The starting design is a 79-residue helical minibinder that lays its third and fourth helices against the N-terminal helix of a bacterial peptidyl-prolyl cis-trans isomerase.

Target sequence: MGIWGKAYYFVVQLEKFNQKKIVELKLKKGVKLVAETEGTGKDVQRQRCYVVAIRLTLNRGEVIKVPNKCLSHSVDQNLQVEDDGFFEHRVRIDRENLIPGIFYAVQGMRVGGYRKVVISPHLGYGERGIPGVIPQNAKLIVEIKILREAD

Starting design: NLEEDVKGMGKKARKELIAATRELERIGKQPMTKKNMERALELIETTFNLILLNKDKIKSKRIQKLISLLKSVAKKIMQ

Predicted structure:
Amino acid sequence: MGIWGKAYYFVVQLEKFNQKKIVELKLKKGVKLVAETEGTGKDVQRQRCYVVAIRLTLNRGEVIKVPNKCLSHSVDQNLQVEDDGFFEHRVRIDRENLIPGIFYAVQGMRVGGYRKVVISPHLGYGERGIPGVIPQNAKLIVEIKILREAD
Amino acid sequence: NLEEDVKGMGKKARKELIAATRELERIGKQPMTKKNMERALELIETTFNLILLNKDKIKSKRIQKLISLLKSVAKKIMQ
């Protein structure tokens, strides 16, 4: 690898490090990273669509089995929750289609990656929750797998 | 102050990081001859590896400044 190629390599790596570090600083204020497995694919990009597997768990361990009621912008009426609690969903990575905690949690992920986070209520469903599904002021445990690109 | 922001690092690693950072700042102000570019790339790699190995012992604002320095020198090499 020549001089220019090595410099380019480091610019790319330093950009990735800087973006991940900024997100980690924000995560300390309302999104706590519990576990992570780095993906081997391309970086997740804002405004791009991905097929993700999501498992939503209340802080006391109850797995949410009705994700359609939690995903206000979902057009998919047949979200299938597997026996392990995960459901696959096609999502655009933006603030209109993702609750803030999930939007922040996917920043810096790569395709094939996994994250487990705890989301504070103000970045989830807040003081109101979702009647019958999410209690008021509930923390959420969210597990996210980025399975593949969807465009 | 760089020395204060990296005081949590082990003595040898801390001295190496400080020395590499100062040399990068010096080279960044000089014309990018082939010799300077090769030396800068060595220092960028060394500094970045030290940051990765010691990131929990360096103040967050200092890490941001160090990364910015590394990027600016690397980008100057690409010009």
């Amino acid at each position: 690898m020549g001089i220019w190629g090595k410099a380019y390599y480091f610019v790319v790596q330093l950009e990735k490090f800087n973006q991940k570090k900024i997100v980690e600083l924000k995560l300390k204020k309302g999104v706590k990273l519990v576990a992570e497995t780095e993906g081997t694919g391309k970086d997740v990009q804002r405004q791009r669509c991905y097929v993700v597997a999501i498992r939503l768990t209340l802080n006391r361990g109850e797995v949410i089995k009705v994700p359609n009621k939690c995903l206000s912008h979902s057009v998919d009426q047949n979200l299938q929750v597997e026996d392990d609690g995960f459901f696959e969903h096609r999502v655009r990575i933006d603030r209109e289609n993702l609750i803030p905690g999930i939007f922040y949690a996917v920043q810096g992920m790569r395709v094939g990656g996994y994250r487990k986070v705890v989301i504070s209520p103000h970045l989830g469903y807040g003081e109101r929750g979702i009647p019958g599904v999410i209690p008021q002021n509930a923390k959420l445990i969210v597990e996210i797998k980025i399975l593949r690109e969807a465009d | 102050n760089l020395e204060e922001d990296v005081k949590g690092m082990g003595k040898k690693a801390r001295k190496e990081l400080i020395a590499a950072t100062r040399e990068l700042e010096r080279i960044g102000k000089q014309p990018m001859t082939k010799k300077n570019m090769e030396r800068a790339l060595e220092l960028i790699e060394t500094t970045f590896n030290l940051i990765l190995l010691n990131k929990d012992k360096i103040k967050s604002k200092r890490i941001q400044k160090l990364i910015s320095l590394l990027k600016s020198v690397a980008k100057k090499i690409m010009q």

The binder's L41, I44, F48, I67, L70 and M78 cover a largely hydrophobic strip running from target I3 to F17, while its K71 and K75 form salt bridges with target E15. Every statement about binding here rests on a prediction, and the structures too are computed, not measured. Residues belong to the binder unless marked as the target's.

## Mutant 1

N49G/S68K/K71N changes two residues without steady contacts, along with K71, which touches target L14 and pairs with target E15. As a result, predicted affinity is neither gained nor lost, and the starting design remains the running best. The mutant cannot be placed reliably, so the tolerance is unexplained.

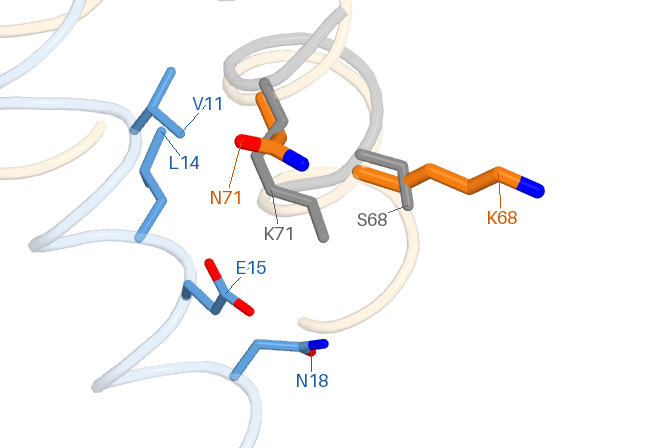
K71N and S68K near target V11, L14, E15 and N18, with old side chains gray, new ones orange and target residues blue. The close-ups each come from a single predicted structure, whose polar contacts are dashed; some don't hold up in repeat predictions, and the text doesn't count them.

## Mutant 2

L41P/L70N/K71V replaces a leucine lying against target I3, K6 and A7, and two residues touching target L14. Checked in silico, it looks like a downgrade. Its pose is uncertain, but proline may disrupt helix 3, and asparagine is a poor partner for leucine.

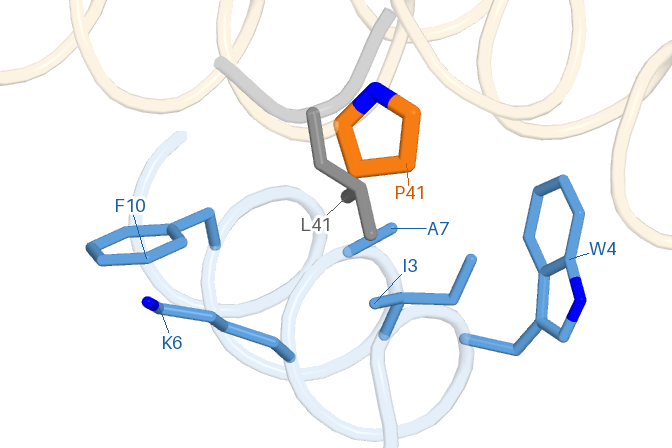
L41P beside target I3, W4, K6, A7 and F10.

## Mutant 3

L17F/T21V/L53Q/K55E alters four residues with no lasting target contact. The mutant likely ranks above the running best as a binder, and all four mutations carry forward. Only E55 reaches the target, meeting its F17 and K21. The salt bridge to that lysine may contribute, despite the like charge of target E24 nearby.

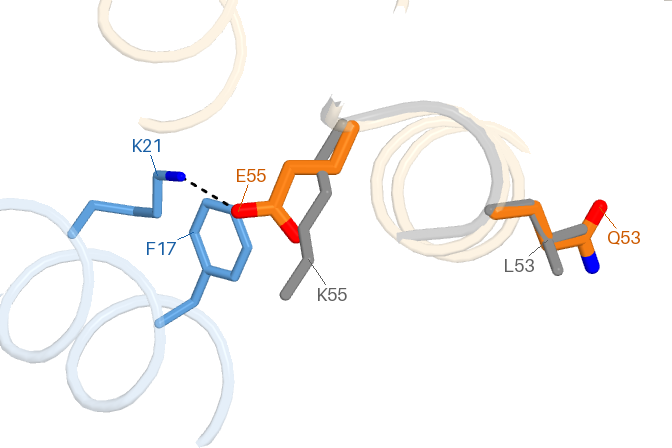
K55E and L53Q with target F17 and K21.

## Mutant 4

N1S/A40G/E55K/S60E reverses the charge paired with target K21 and changes three noncontacting residues. This binder is predicted to grip the target worse and is dropped. No dependable pose emerges; loss of the salt bridge and a glycine loosening helix 3 are both plausible causes.

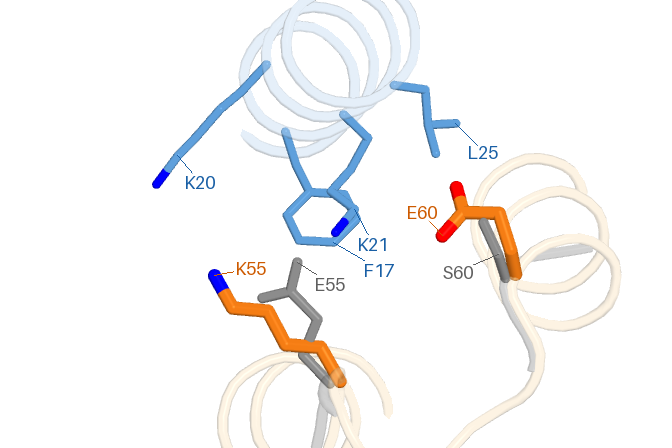
E55K and S60E laid onto the earlier pose, with target F17, K20, K21 and L25.

## Mutant 5

G8P/G28A/K71N replaces two noncontacting glycines and the lysine at target L14 and E15. Modelled association is on par with the running best, which stays. N71 only grazes target V11, L14 and E15, so the salt bridge seems either dispensable here or offset by the other mutations.

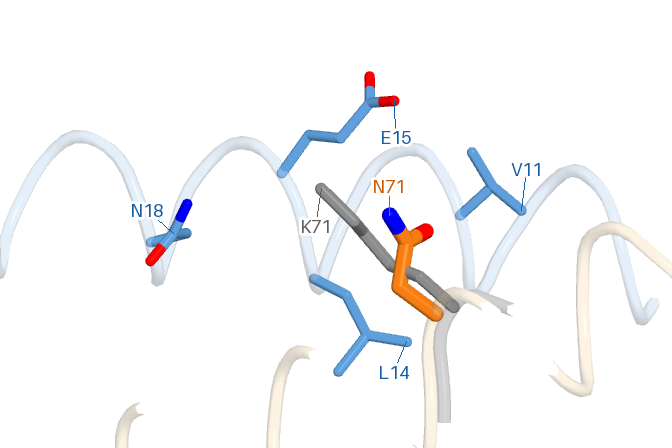
K71N with target V11, L14, E15 and N18.

## Mutant 6

E45R/E55G/K71N/M78L changes the partners of target F10, K21 and E15, plus M78, which nestles among target W4, A7 and Y8. Much predicted affinity is lost as a result. With four interface residues altered and no reliable pose, the cost cannot be assigned to any one.

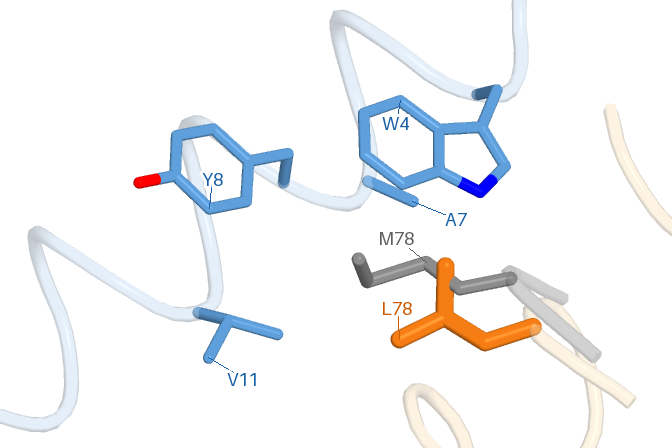
M78L laid onto the earlier pose, with target W4, A7, Y8 and V11.

## Mutant 7

M37K/Q53L/R62M changes a methionine touching target I3 and two residues without steady contacts. In silico it looks like an upgrade, and it becomes the running best.

K37 still touches target I3, while L53 now lies against target N59, K139, L140 and I141. Elsewhere, K12 meets target R60, E45 pairs with target R55, and E55 loses its bridge to target K21. Engaging this second patch probably explains the gain. Leucine suits it, but the starting design had L53 without these contacts, so the surrounding sequence appears to matter.

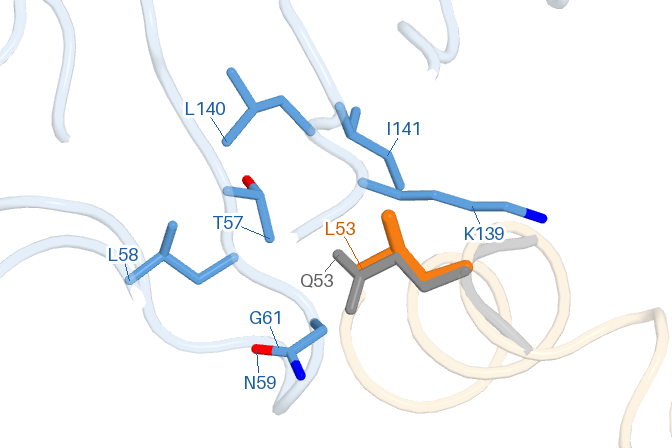
Q53L with target T57, L58, N59, G61, K139, L140 and I141, the old binder laid onto the new pose.

## Mutant 8

G28A/S60E affects two residues that make no regular contact. The mutant likely ranks below the running best. Neither new side chain engages the target, while K12 loses its packing with target R60 and F48 with target V34. The contacts do not reveal why.

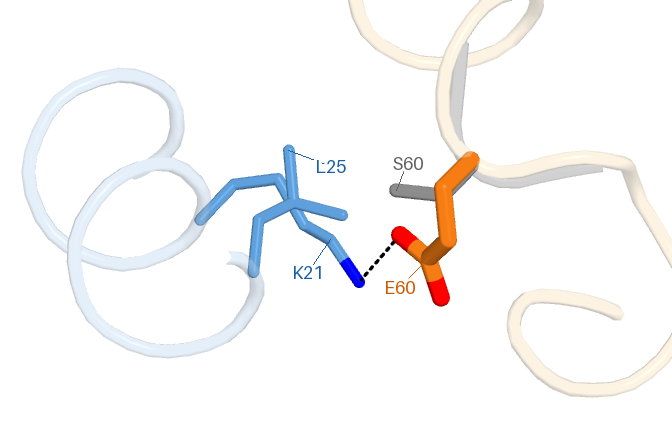
S60E with target K21 and L25, the old binder laid onto the new pose.

## Mutant 9

K12D/Q64E/K71Q/A74L replaces the lysines at target R60 and E15, a noncontacting glutamine, and an alanine skimming target A7 and V11. The predicted grip is far worse. L74 presses on target A7, F10 and V11, but D12 makes no steady contact, Q71 keeps only target L14, and E45 loses its bridge to target R55. The bulkier leucine may crowd the interface, though the lost charge pairs could matter as much.

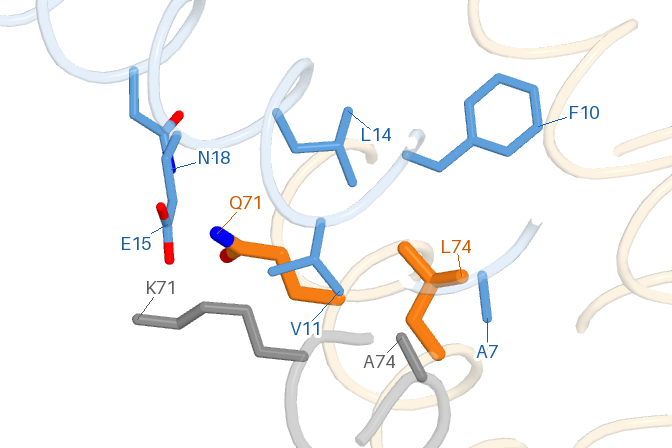
A74L and K71Q with target A7, F10, V11, L14, E15 and N18.

## Mutant 10

K12P/L53W/I77V alters the lysine at target R60, the leucine in the second patch and an isoleucine on target A7. Computed association is strongly disfavored relative to the running best. The pose shifts: V77 keeps its contact, but P12 and W53 lose theirs. Tryptophan may be too large for the patch, and proline may disturb helix 2.

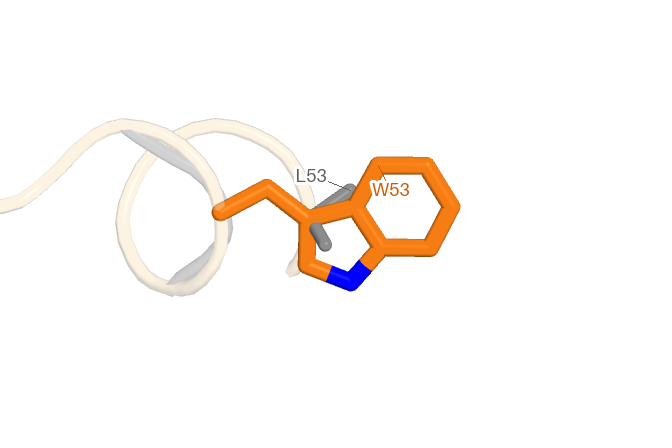
L53W, the old binder laid onto the new pose, with no target residue near enough to draw.

## Mutant 11

K12Q/E45Q neutralizes the lysine beside target R60 and the glutamate that touches target F10 and pairs with target R55. The result is a large loss of predicted affinity. The pose is unresolved, but glutamine keeps roughly the shape of glutamate, so the missing charge at 45 is a reasonable suspect. K12Q may also contribute.

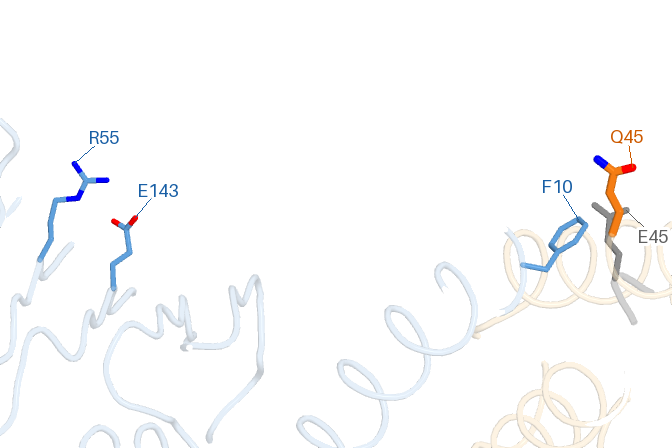
E45Q with target F10, R55 and E143.

## Mutant 12

In N49D/E55D/D56S/K75N, the old N49 hydrogen-bonds to target K116, E55 touches target F17, D56 brushes target K139 and K75 rests on target V11. By computation, this looks like a major downgrade, with no trustworthy pose. The shorter side chains at 55 and 75 may fail to reach their partners.

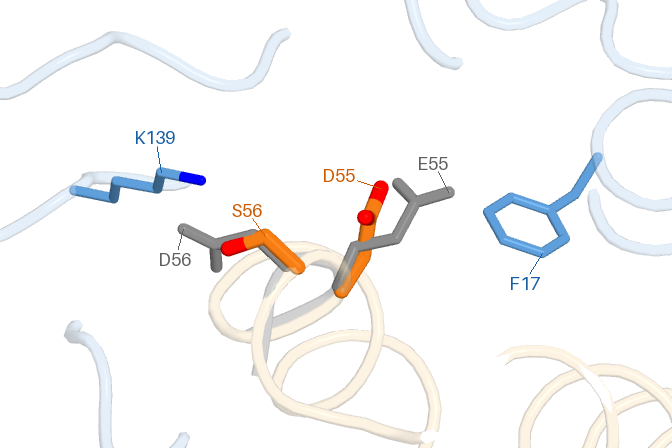
E55D and D56S laid onto the earlier pose, with target F17 and K139.

## Mutant 13

E45R/Q64E/M78Q reverses the charge facing target R55, changes a noncontacting glutamine and replaces the methionine at target W4, A7 and Y8. The binder likely ranks far below the running best. In a shifted pose, R45 touches target F10 without the salt bridge, E64 grazes target N18 and I22, and Q78 retains only target W4. Charge repulsion at 45 and a polar group in a hydrophobic site at 78 could each be costly.

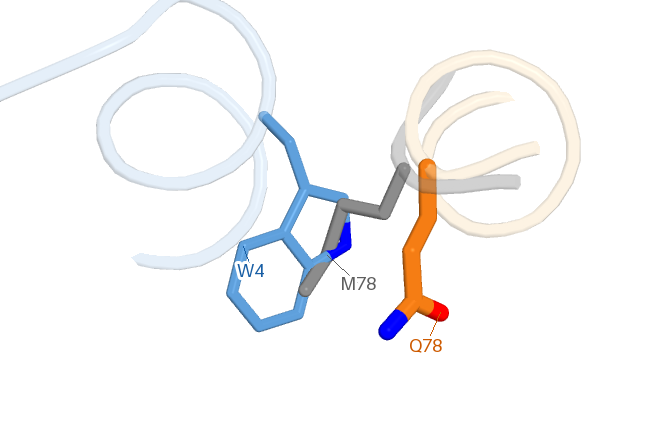
M78Q with target W4, the old binder laid onto the new pose.

## Mutant 14

L50T/I63F/M78F changes a leucine on target R60 and G61, an isoleucine on target F17, and the methionine by target W4. This binder is expected to grip far worse. It cannot be positioned with confidence, but rigid rings may fit poorly where aliphatic chains sat, and threonine offers less nonpolar surface.

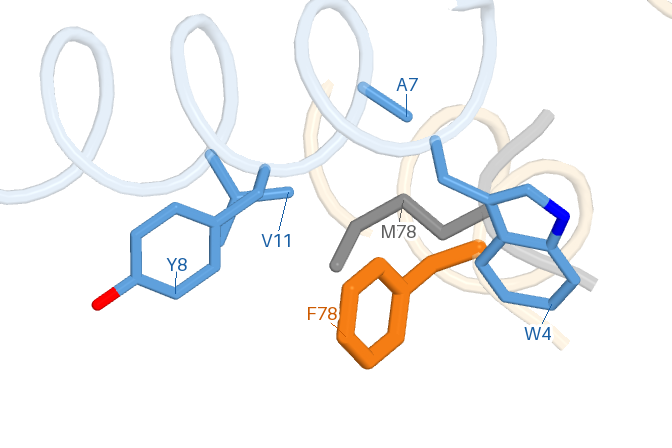
M78F with target W4, A7, Y8 and V11.

## Mutant 15

L66I/L70V exchanges two leucines in helix 4, of which only L70 touches the target, at its L14. Predicted association is favored over the running best, and both mutations carry forward. V70 keeps that contact and I51 gains target F17, while contacts of K34 with target I3 and F48 with target V34 lapse. Subtle repacking may be responsible, though neither mutation is isolated.

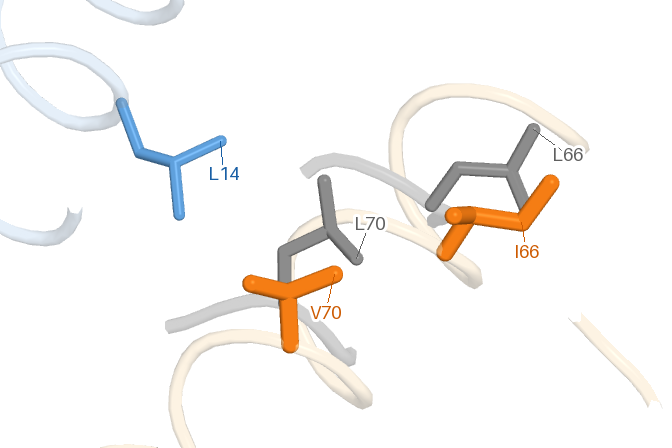
L70V and L66I with target L14.

## Mutant 16

G28A/V70L/K71N changes a noncontacting glycine, the valine on target L14, and a lysine now only skimming target L14, E15 and N18. Predicted affinity falls steeply as a result. L70 holds target L14 and N71 makes only glancing contacts, while N49 loses its hydrogen bond to target K116 and A13 leaves target R60. The cause may lie in these distant changes, since the local ones explain little.

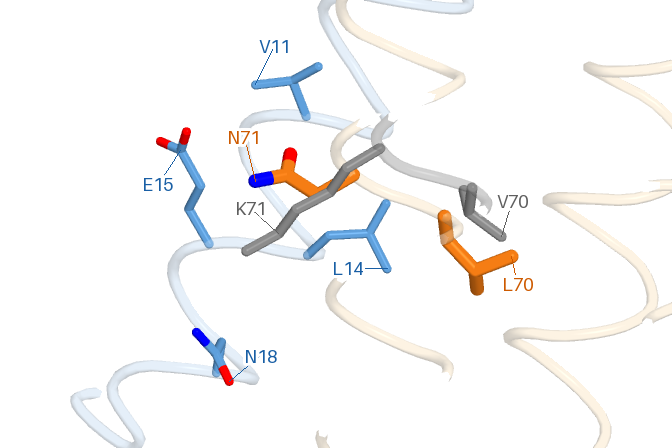
K71N and V70L with target V11, L14, E15 and N18.

## Mutant 17

D56N/M78A alters an aspartate just reaching target K139 and the methionine among target W4, A7 and Y8. Checked in silico, it looks like a severe downgrade. No pose is well defined, but alanine probably leaves the methionine's site unfilled.

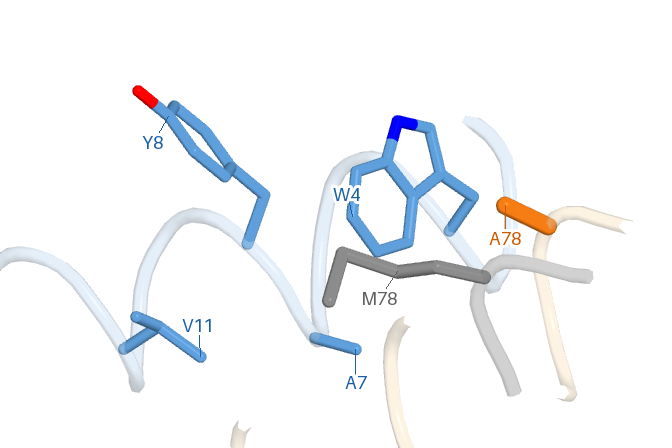
M78A with target W4, A7, Y8 and V11.

## Mutant 18

G8P/S60E/V70L changes two noncontacting residues and the valine on target L14. The binder likely ranks above the running best and replaces it. E60 forms a salt bridge with target K20, L70 and K71 lie against target L14, and K75 regains its bridge to target E15. These charge pairs may underlie the gain. S60E and V70L also appear in losing mutants, so any benefit seems to depend on context.

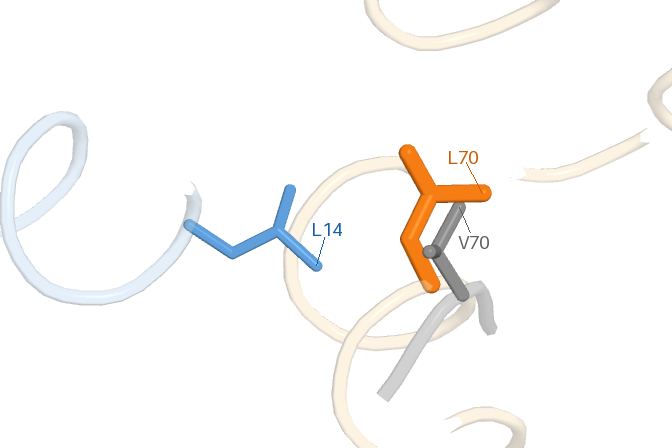
V70L with target L14.

## Mutant 19

V6T/G28A/K71N replaces two noncontacting residues and the lysine again paired with target E15. Its modelled grip is far worse. N71 merely brushes target V11 and L14, and both K12 and A13 lose their packing with target R60. The missing salt bridge may matter, but G28A and K71N are tolerated together in mutant 5, which points to V6T or the changed background.

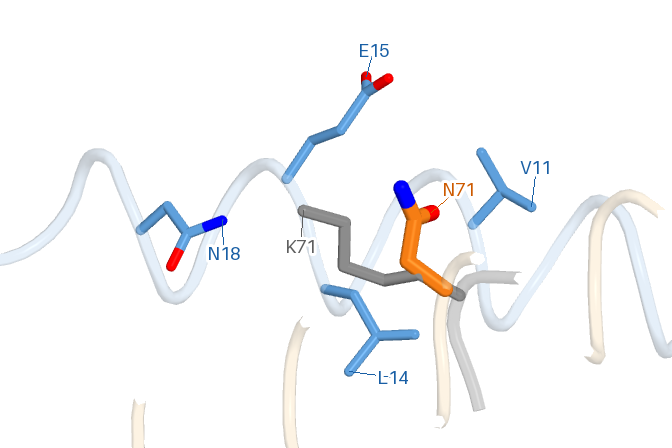
K71N with target V11, L14, E15 and N18.

## What the target wants

The best design overall is mutant 18, predicted to bind far better than the start and modelled with a confident interface. It carries G8P/L17F/T21V/M37K/K55E/S60E/R62M/L66I.

Final design: NLEEDVKPMGKKARKEFIAAVRELERIGKQPMTKKNKERALELIETTFNLILLNEDKIKEKMIQKIISLLKSVAKKIMQ

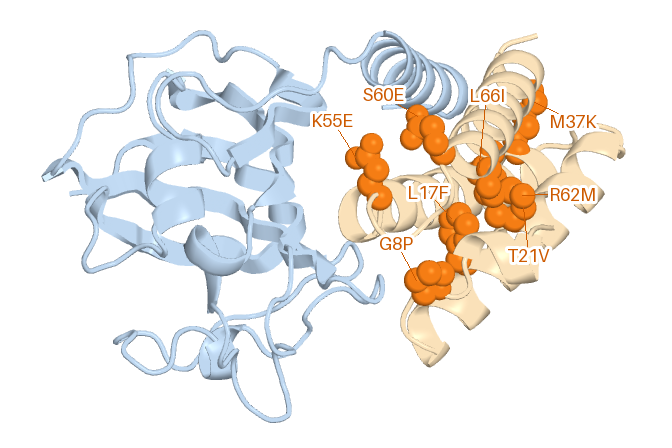
The final complex, with the target pale blue, the binder pale orange and side chains that differ from the start as orange spheres.

The predictions favor a hydrophobic face along the target's N-terminal helix. L41 and I44 cover target F10, while F48, I51, L52, I63, I67 and a leucine or valine at 70 cover target L14 and F17. Flexible, nonpolar M78 appears to suit target W4, A7 and Y8: every mutant replacing it fares far worse, although none changes it alone.

They also favor reaching the second patch, with L50 by target R60 and G61, L53 by target L140 and I141, and N49 hydrogen-bonded to target K116. Complementary charges border the nonpolar contacts: E45 for target R55, E60 for target K20, and K71 and K75 for target E15.

With the caution that all these mutations come in groups, the predictions argue against removing or reversing the negative charge at 45, adding bulk at 53 or 74, replacing M78, and putting proline within the contacting helices.